Walking a nanobody across the face of a DUF4258 domain

The most distinctive residue of this binding site is a glutamate. It is the only acidic residue among the strand residues that the nanobody covers, and its neighbors are leucines, tyrosines and an arginine. Any side chain placed here has to deal with both a greasy surface and a buried-looking charge.

The target is a DUF4258 domain-containing protein from Chloroflexota, and the binder is a nanobody, a single antibody domain that grips with three loops called CDR1, CDR2 and CDR3. Every structure and every outcome described here is a computed prediction; none of it was measured in an assay. Both chains are numbered sequentially from their first residue, so the nanobody numbers do not follow an antibody scheme.

Target sequence: MTWEEIKLQVSNEAKQLLEERHILEDEVRQVIHHAETEGEKLYLPDENRYLAKLGIGKATFYVEYSIEDGNYIVRSAYAHKAEIKG

Starting nanobody sequence: QVQLQESGGGLVQAGGSLRLSCAASGSISSLAAWTWYRQAPGKQREWVATMFSFGSTYYASSVEGRFTLSRDNAKNTVYLQMNSLKPEDTAVYYCNLATAPGEYWGQGTQVTVSS

A model of the two together, with the target as the first chain:
Amino acid sequence: MTWEEIKLQVSNEAKQLLEERHILEDEVRQVIHHAETEGEKLYLPDENRYLAKLGIGKATFYVEYSIEDGNYIVRSAYAHKAEIKG
Amino acid sequence: QVQLQESGGGLVQAGGSLRLSCAASGSISSLAAWTWYRQAPGKQREWVATMFSFGSTYYASSVEGRFTLSRDNAKNTVYLQMNSLKPEDTAVYYCNLATAPGEYWGQGTQVTVSS
């Protein structure tokens, strides 16, 4: 499965949030794909909700999502500059 | 500029508890993510827990139910309460603060769990 094959469900509220934060749905797909293929994700206890992250370019993207029937429901996303200072 | 200082590490018997602290100096933006990572010798760094400023707290499956992340906003400090510790929890624990301008890392605090 490639990241392009990730099926997103994005509510109107989530779409607005992505636009306000300048986050592309393709970036969200890449983040979720990384989490699902590498197993690198965190869990919200007793909830169908996950947190994934991935560095793309100069930013680290965080995606909160749920999984239902092979679809990935986007709950929220954030981006932070990923530069590390020594 | 933000500087992070971890504390609370040490040697503990299996089944015991420790509380790690991460104190931030300087100004923190309202939208931030606090994360604990850990790294054992010869292993890749592991993502343990993340708390958003006004959001939920997420945990790795390996620590779920045993570790609790909390925050004291008055002290600009987050805590990782580690219960039911196991030898495989032995690692250097690093605090990370991610903000819009960038990420900040602490120096790390050693946790050693003996059998």

The glutamate is the target's Glu64. The binder also has a Glu64, in its framework, so the text always says which one is meant. In the starting model, the binder's Tyr58, in CDR2, lies across the target's Leu42, Tyr43, Leu44, Arg49, Tyr50 and Leu51 and hydrogen-bonds to the target's Glu64. Beside it, Phe52 packs against Leu51, Tyr62 and Tyr78 of the target, and the backbone of Tyr59 pairs with the backbone of target Tyr43. Trp47, from the framework, covers the target's Glu40, Lys41, Leu42, Leu51, Ala52 and Lys53. CDR3 runs along target His80, held mainly by backbone hydrogen bonds from Thr99 and Ala100. This starting design is the first template, and each trial is compared with the template of its moment.

Trial 1 is F52K, in CDR2. The binding call for F52K against the target is a predicted loss. Phe52 of the template packs on the target's Leu51, Tyr62 and Tyr78. Lys52 still packs on Tyr78 and forms a salt bridge with the target's Glu64, but it gives up Leu51 and Tyr62, and the binder's Leu31 also loses its packing on Tyr78. The likely reason is that a charged, flexible chain replaces an aromatic one on a largely hydrophobic patch, and the new salt bridge does not make up for it. The template is unchanged.

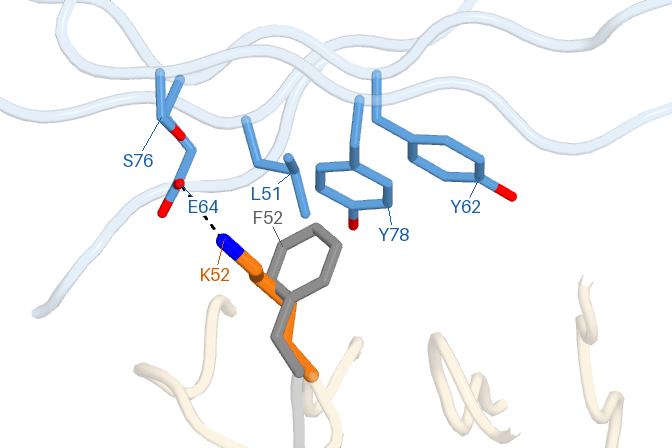
F52K in close-up, with the old side chain in gray, the new one in orange and target residues Leu51, Tyr62, Glu64, Ser76 and Tyr78 in blue. These views use one predicted model apiece and draw its polar contacts as dashes; the text goes by what most predictions agree on, which may be fewer bonds.

Trial 2 is Y59I/A98V/T99N, one mutation in CDR2 and two in CDR3. Toward the target, this variant of the template is predicted to be a much weaker binder. Ile59 keeps the backbone pairing with target Tyr43 but loses the packing that Tyr59 has on Pro45. Val98 makes only slight contact with Tyr62 and His80, where Ala98 packs on His80. Asn99 packs on His80 but no longer offers it the backbone hydrogen bond that Thr99 does. The whole pose shifts, and the binder's Leu31 and Glu64 lose their packing on target Tyr78 and Pro45. Three mutations arrive together, so the loss cannot be assigned to any one of them. The template stays.

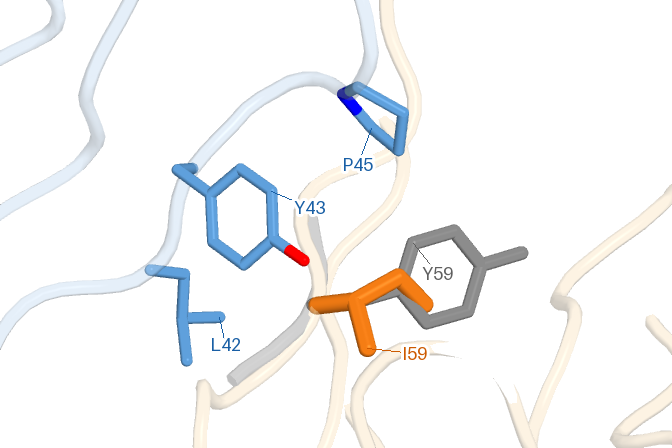
Y59I from the triple variant in close-up, with target residues Leu42, Tyr43 and Pro45.

Trial 3 is Y58T, in CDR2. Against the template, the Y58T variant loses heavily on predicted affinity. Tyr58 is the broad central contact described above, touching residues from Leu42 to Leu51 and bonding to the target's Glu64. With Thr58, the model settles into a different pose, in which residue 58 only grazes target Glu47. Threonine is small and has no ring, so it probably cannot fill the space that the tyrosine fills. This mutation is alone, so the loss belongs to it. The template does not change.

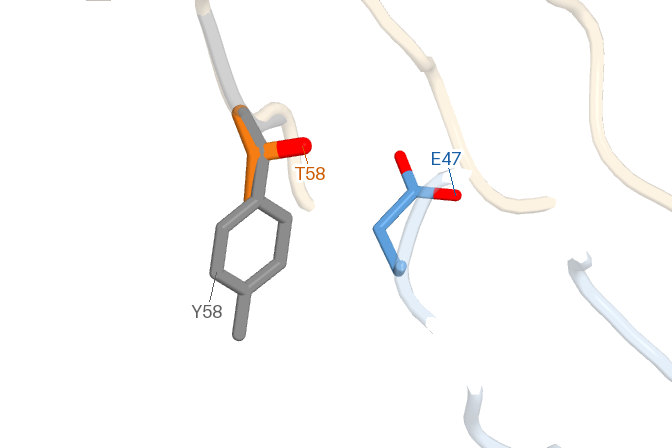
Y58T in close-up, with the old binder laid onto the new pose and target residue Glu47 drawn.

Trial 4 is Y58S/Y59F/T99G. Its predicted effect on the binder's hold on the target is a much looser grip. In the template, Tyr58 spans the center of the site, Tyr59 pairs through its backbone with target Tyr43 and packs on Pro45, and Thr99 gives a backbone hydrogen bond to His80. The variant has no pose that the prediction trusts, so there are no new contacts to read. Replacing Tyr58 with a small polar serine is a plausible contributor, since Y58T fails as well, but the trial does not separate the three mutations. The template is kept.

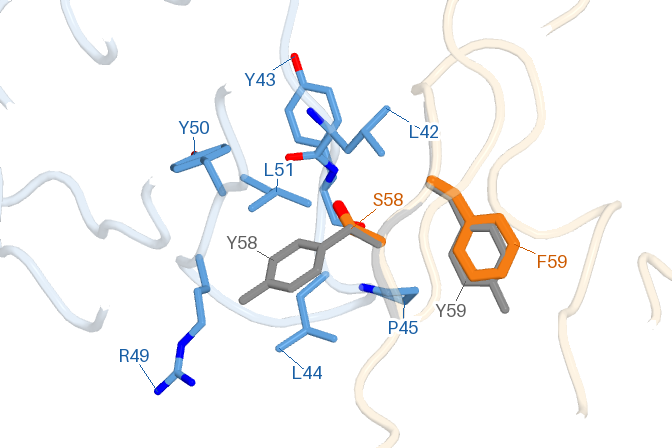
Y58S and Y59F in close-up, with the variant laid onto the earlier design's pose and target residues Leu42, Tyr43, Leu44, Pro45, Arg49, Tyr50 and Leu51.

Trial 5 is S56M/Y58N/A100S. The binding call for S56M/Y58N/A100S against the target is a large predicted loss. In the template, Ser56 packs on target Leu44, Tyr58 covers the center, and the backbone of Ala100 hydrogen-bonds to His80. Here too the model offers no reliable placement. Asn58 is another small polar replacement for the tyrosine, which may matter, but Met56 and Ser100 change at the same time and none can be singled out. The template remains the starting design.

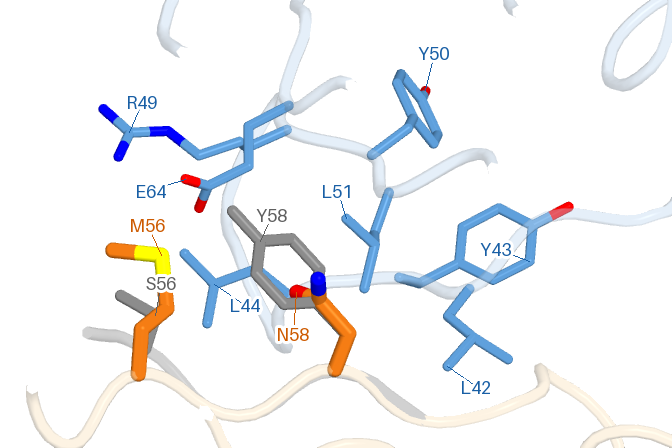
Y58N and S56M in close-up, with the variant laid onto the earlier design's pose and target residues Leu42, Tyr43, Leu44, Arg49, Tyr50, Leu51 and Glu64.

Trial 6 is P101D, in CDR3. Toward the target, the P101D variant is predicted to be the stronger binder. Pro101 only brushes target Lys81, and Asp101 does the same, so direct contacts do not explain the gain. An acidic side chain near a lysine is electrically favorable even without touching it, which may be part of the answer. P101D is carried forward into the new template.

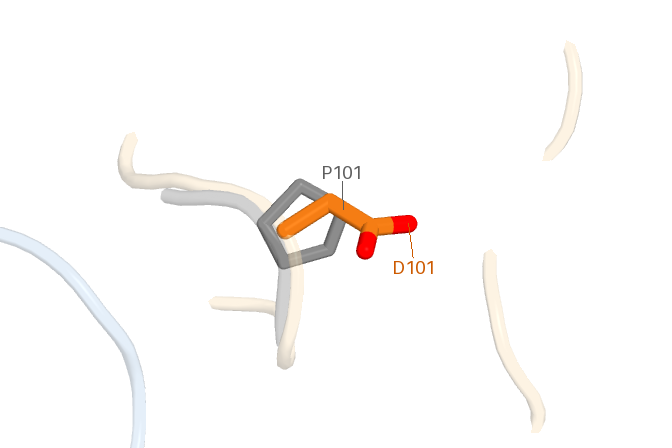
P101D in close-up; no target residue is close enough to be drawn.

Trial 7 is S56R, in CDR2. Against the template, the S56R variant ties on predicted affinity. In this template Ser56 makes only slight contact with the target's Glu64. Arg56 reaches further, packing on Leu44 and Arg49, and Tyr58 gains a hydrogen bond to Arg49. However, Arg56 also places its positive charge close to that of target Arg49, and this repulsion may cancel the added contact. S56R is not carried forward.

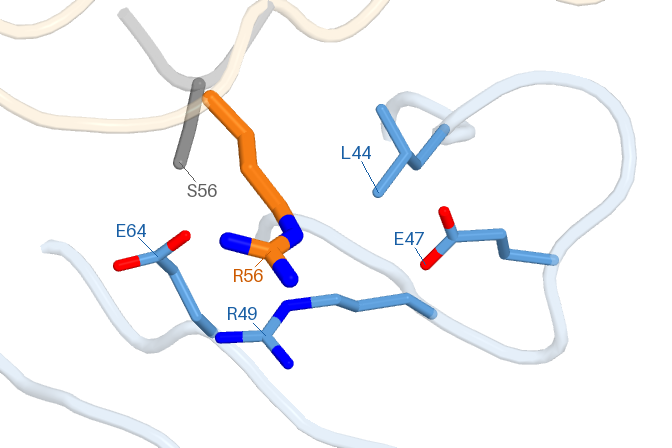
S56R in close-up, with target residues Leu44, Glu47, Arg49 and Glu64.

Trial 8 is T99D, in CDR3. Its predicted effect on the binder's hold on the target is a tighter grip. Thr99 gives a backbone hydrogen bond to His80; Asp99 loses it and lightly touches Tyr78, His80 and Lys81. The gains appear next door. The backbone of Ala100 now pairs with that of target Lys81, and the binder's Glu103 packs on His80 and pairs through its backbone with target Glu83. The improvement therefore seems to come more from how the loop settles than from the new side chain's own contacts. T99D joins P101D in the template.

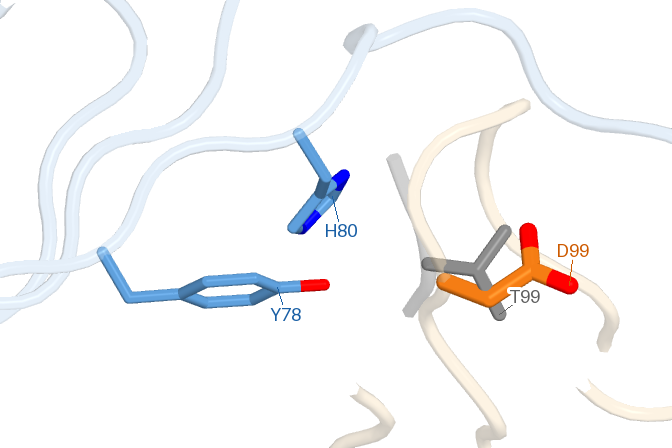
T99D in close-up, with target residues Tyr78 and His80.

Trial 9 is L31I/A32I/S56R, two mutations in CDR1 and one in CDR2. The binding call for L31I/A32I/S56R against the target is a predicted gain. Leu31 packs on target Tyr78 and gives it a backbone hydrogen bond; Ile31 keeps no steady contact. Ile32 packs on His80, where Ala32 only brushes Tyr78. Arg56 packs on Leu44 and Arg49 and now forms a salt bridge with the target's Glu64, though it still sits near the like charge of Arg49. Elsewhere, Asp99 forms a salt bridge with Lys85, Asp101 forms one with Lys81 and packs on Lys85, and Tyr37 stops packing on Lys53. S56R alone made no difference in the earlier template, but the trial does not show which mutation, or which combination, brings the gain. All three enter the template.

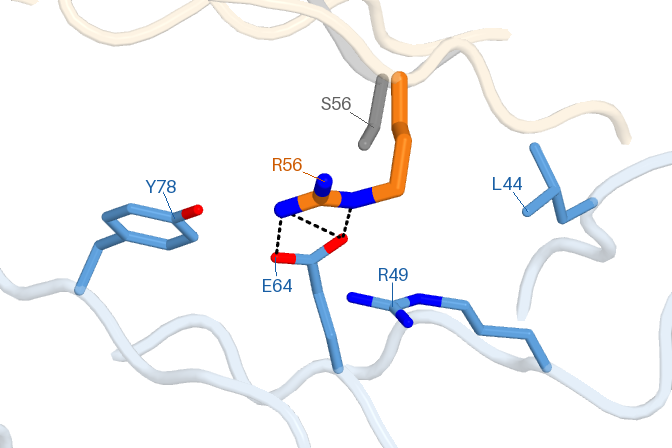
S56R from the triple variant in close-up, with target residues Leu44, Arg49, Glu64 and Tyr78.

Trial 10 is G102D, in CDR3. Toward the target, the G102D variant is predicted to be the weaker binder. Gly102 lightly touches His80, Lys81, Glu83 and Lys85. Asp102 brings a negative charge close to target Glu83. At the same time the Asp99 salt bridge with Lys85, the Ala100 backbone pairing with Lys81 and the packing of the binder's Ser61 on Tyr43 all disappear. Repulsion between the two acids is the likely cause. The template is unchanged.

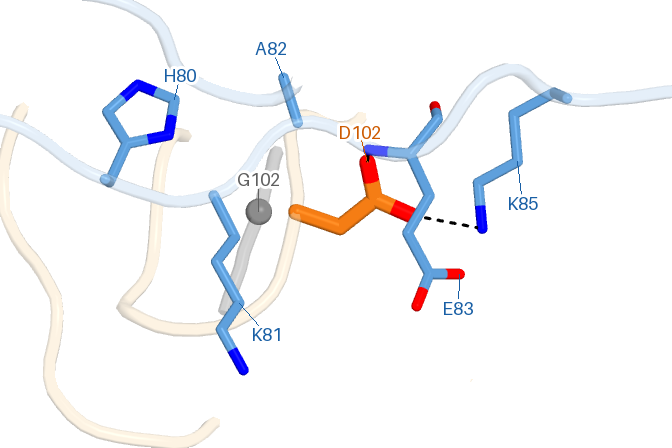
G102D in close-up, with target residues His80, Lys81, Ala82, Glu83 and Lys85.

Trial 11 is Y59R, in CDR2. Against the template, the Y59R variant ties on predicted affinity. Tyr59 pairs through its backbone with target Tyr43 and packs on Pro45. Arg59 keeps the pairing and loses the packing. The backbone bond does not depend on the side chain's chemistry, which may be why the swap costs so little. Y59R is not carried forward.

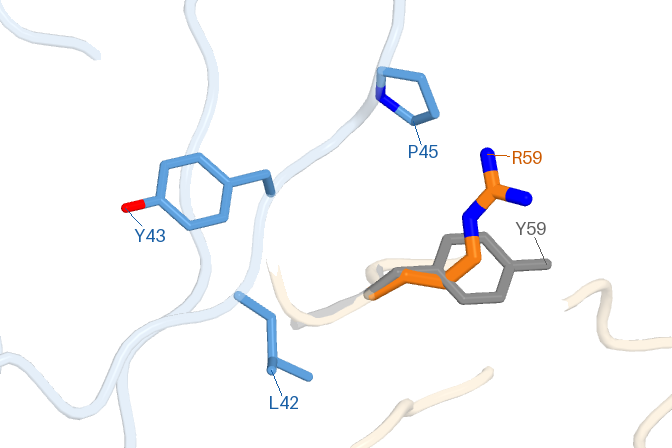
Y59R in close-up, with target residues Leu42, Tyr43 and Pro45.

Trial 12 is Y58V, in CDR2. Its predicted effect on the binder's hold on the target is a much looser grip. In this template Tyr58 hydrogen-bonds to both Arg49 and the target's Glu64 as well as packing across the center. Val58 still packs on Leu42, Tyr43, Leu44 and Leu51 but loses Arg49, Tyr50 and Glu64. Thr50 also comes away from Leu51, and Phe52 from the target's Glu64. Tyr37 regains Lys53, and Arg56 turns to a salt bridge with target Glu47, without rescuing the prediction. Valine is hydrophobic but small and ringless, so greasiness alone does not seem to be enough here. The template stays.

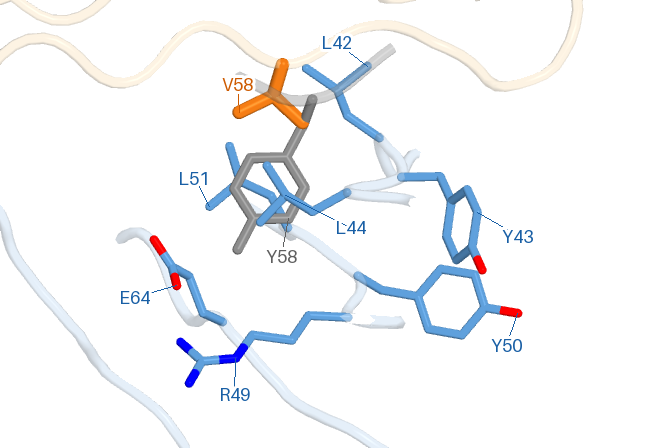
Y58V in close-up, with target residues Leu42, Tyr43, Leu44, Arg49, Tyr50, Leu51 and Glu64.

Trial 13 is R56L, in CDR2. The binding call for R56L against the target is no predicted change. Leu56 keeps the packing on Leu44 and Arg49 but gives up the salt bridge with the target's Glu64, along with the like charge near Arg49. Losing an attraction and a repulsion together may explain the balance. Around it, Ile32 moves from His80 to Tyr78, Tyr37 packs on Lys53, and the Asp99 salt bridge and a backbone pairing between Trp105 and target Gly86 are lost. The template keeps Arg56.

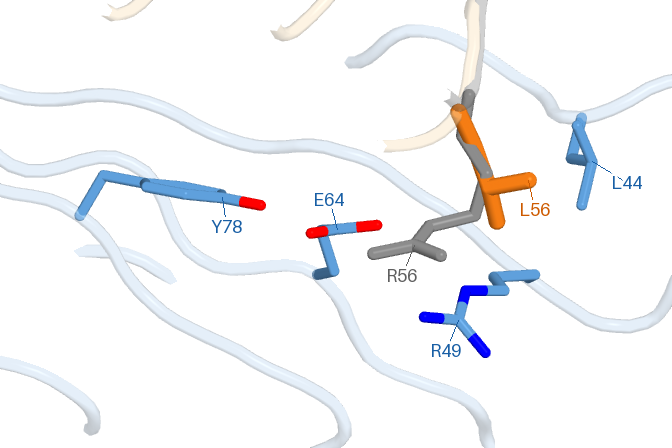
R56L in close-up, with target residues Leu44, Arg49, Glu64 and Tyr78.

Trial 14 is T57S/Y59S/G102I. Toward the target, this variant is predicted to be a much weaker binder. Ser57 grazes only Leu44, where Thr57 also grazes Tyr43 and Pro45. Ser59 keeps the backbone pairing with Tyr43 but not the packing on Pro45. Ile102 packs on Glu83 and Lys85, more than Gly102 does. Against this, Tyr58 loses its hydrogen bond to Arg49, Ser61 its packing on Tyr43, and Asp99 its salt bridge with Lys85. A bulky isoleucine in place of glycine could disturb CDR3, but the three mutations are not separated. The template is unchanged.

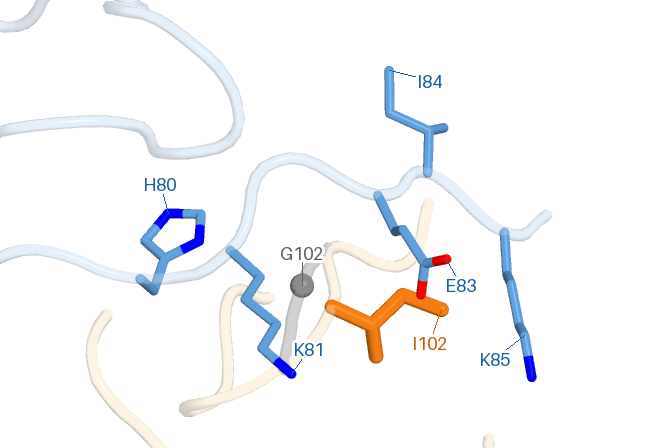
G102I from the triple variant in close-up, with target residues His80, Lys81, Glu83, Ile84 and Lys85.

Trial 15 is D99H, in CDR3. Against the template, the D99H variant ties on predicted affinity. Asp99 holds Lys85 in a salt bridge; His99 only brushes His80 and Lys85. Asp101 loses its packing on Lys85, and Tyr104 loses its hydrogen bond to Lys85 and its packing on Gly86, while Glu103 gains packing on Ile84. The salt bridge at 99 therefore looks dispensable, and the contacts do not say clearly what offsets its loss. The template keeps Asp99.

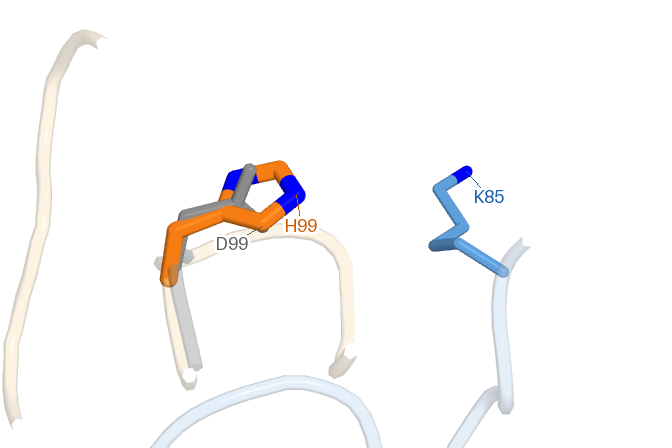
D99H in close-up, with target residue Lys85.

Trial 16 is Y58F, in CDR2. Its predicted effect on the binder's hold on the target is neither tighter nor looser. Phe58 keeps all of Tyr58's packing, from Leu42 through Leu51 to the target's Glu64, and loses only the hydrogen bonds to Arg49 and Glu64. Some neighbors shift: Ile32 leaves His80, Phe52 leaves the target's Glu64 and Tyr59 leaves Pro45, while Tyr37 packs on Lys53 and Arg56 on Glu47. The aromatic ring appears to do the essential work, with the hydroxyl adding little. The template keeps Tyr58.

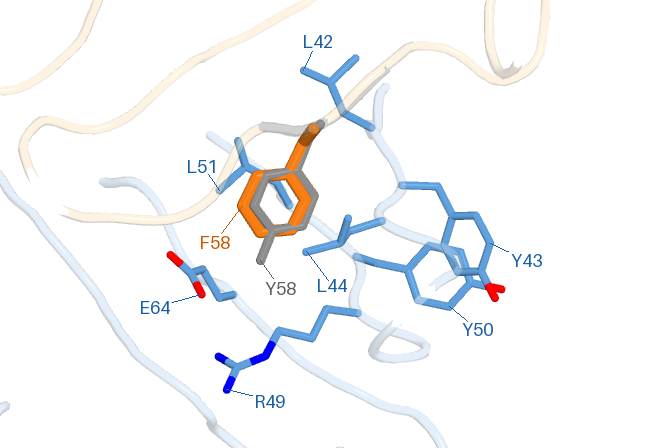
Y58F in close-up, with target residues Leu42, Tyr43, Leu44, Arg49, Tyr50, Leu51 and Glu64.

Trial 17 is I32R, in CDR1. The binding call for I32R against the target is no predicted change. Ile32 packs on His80; the side chain of Arg32 instead hydrogen-bonds to the backbone of target Ala79, and Phe52 loses its packing on the target's Glu64. One modest contact seems to replace another. I32R is not carried forward.

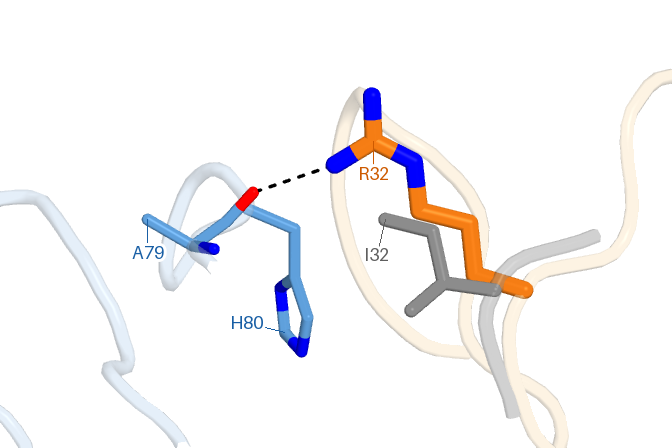
I32R in close-up, with target residues Ala79 and His80.

The overall best is therefore the template set by trial 9, which carries L31I, A32I, S56R, T99D and P101D. It is predicted to bind far better than the starting design, and its modelled interface is confident, though whether it binds in reality is unknown.

Final nanobody sequence: QVQLQESGGGLVQAGGSLRLSCAASGSISSIIAWTWYRQAPGKQREWVATMFSFGRTYYASSVEGRFTLSRDNAKNTVYLQMNSLKPEDTAVYYCNLADADGEYWGQGTQVTVSS

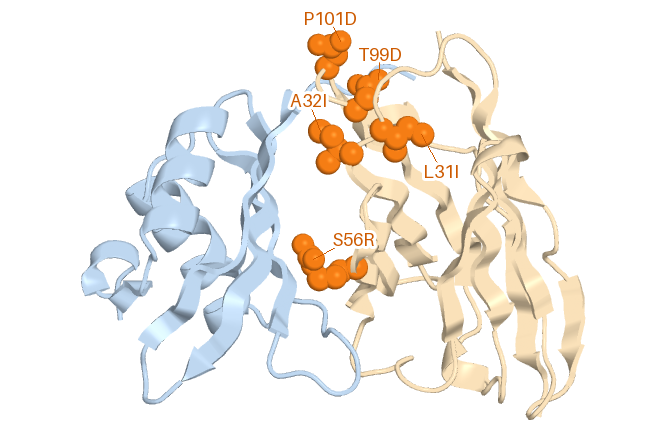
The whole final complex, with the target in pale blue, the binder in pale orange and the side chains that differ from the start as orange spheres.

What does this target want from a binder? First, the predictions favor a flat aromatic residue at position 58, over the patch from Leu42 to Leu51. Tyrosine and phenylalanine do equally well, while threonine and valine each fail badly on their own. Position 52 favors a hydrophobic aromatic against Leu51, Tyr62 and Tyr78; lysine costs affinity there even though it reaches the target's Glu64. Trp47 covers the neighboring surface in the models, but no trial tests it.

Second, CDR3 faces a basic edge formed by His80, Lys81 and Lys85. Aspartate is favored over proline at 101 and over threonine at 99, although histidine matches aspartate at 99, so a negative charge is not strictly required there. Acid is not welcome everywhere on this loop: at 102, near target Glu83, aspartate is worse than glycine. Isoleucine at 102 appears only in a failing combination, so its own effect is unknown.

Third, some positions are forgiving. At 56, serine and arginine tie in one template, and arginine and leucine tie in a later one. At 59, arginine matches tyrosine, and the backbone pairing with Tyr43 persists. At 32, isoleucine and arginine are level. The gain that came with L31I, A32I and S56R belongs to the set until the mutations are tested apart.

The things to avoid, then, are a small or ringless side chain at 58, a charged lysine in the greasy pocket at 52, and a new acid beside Glu83.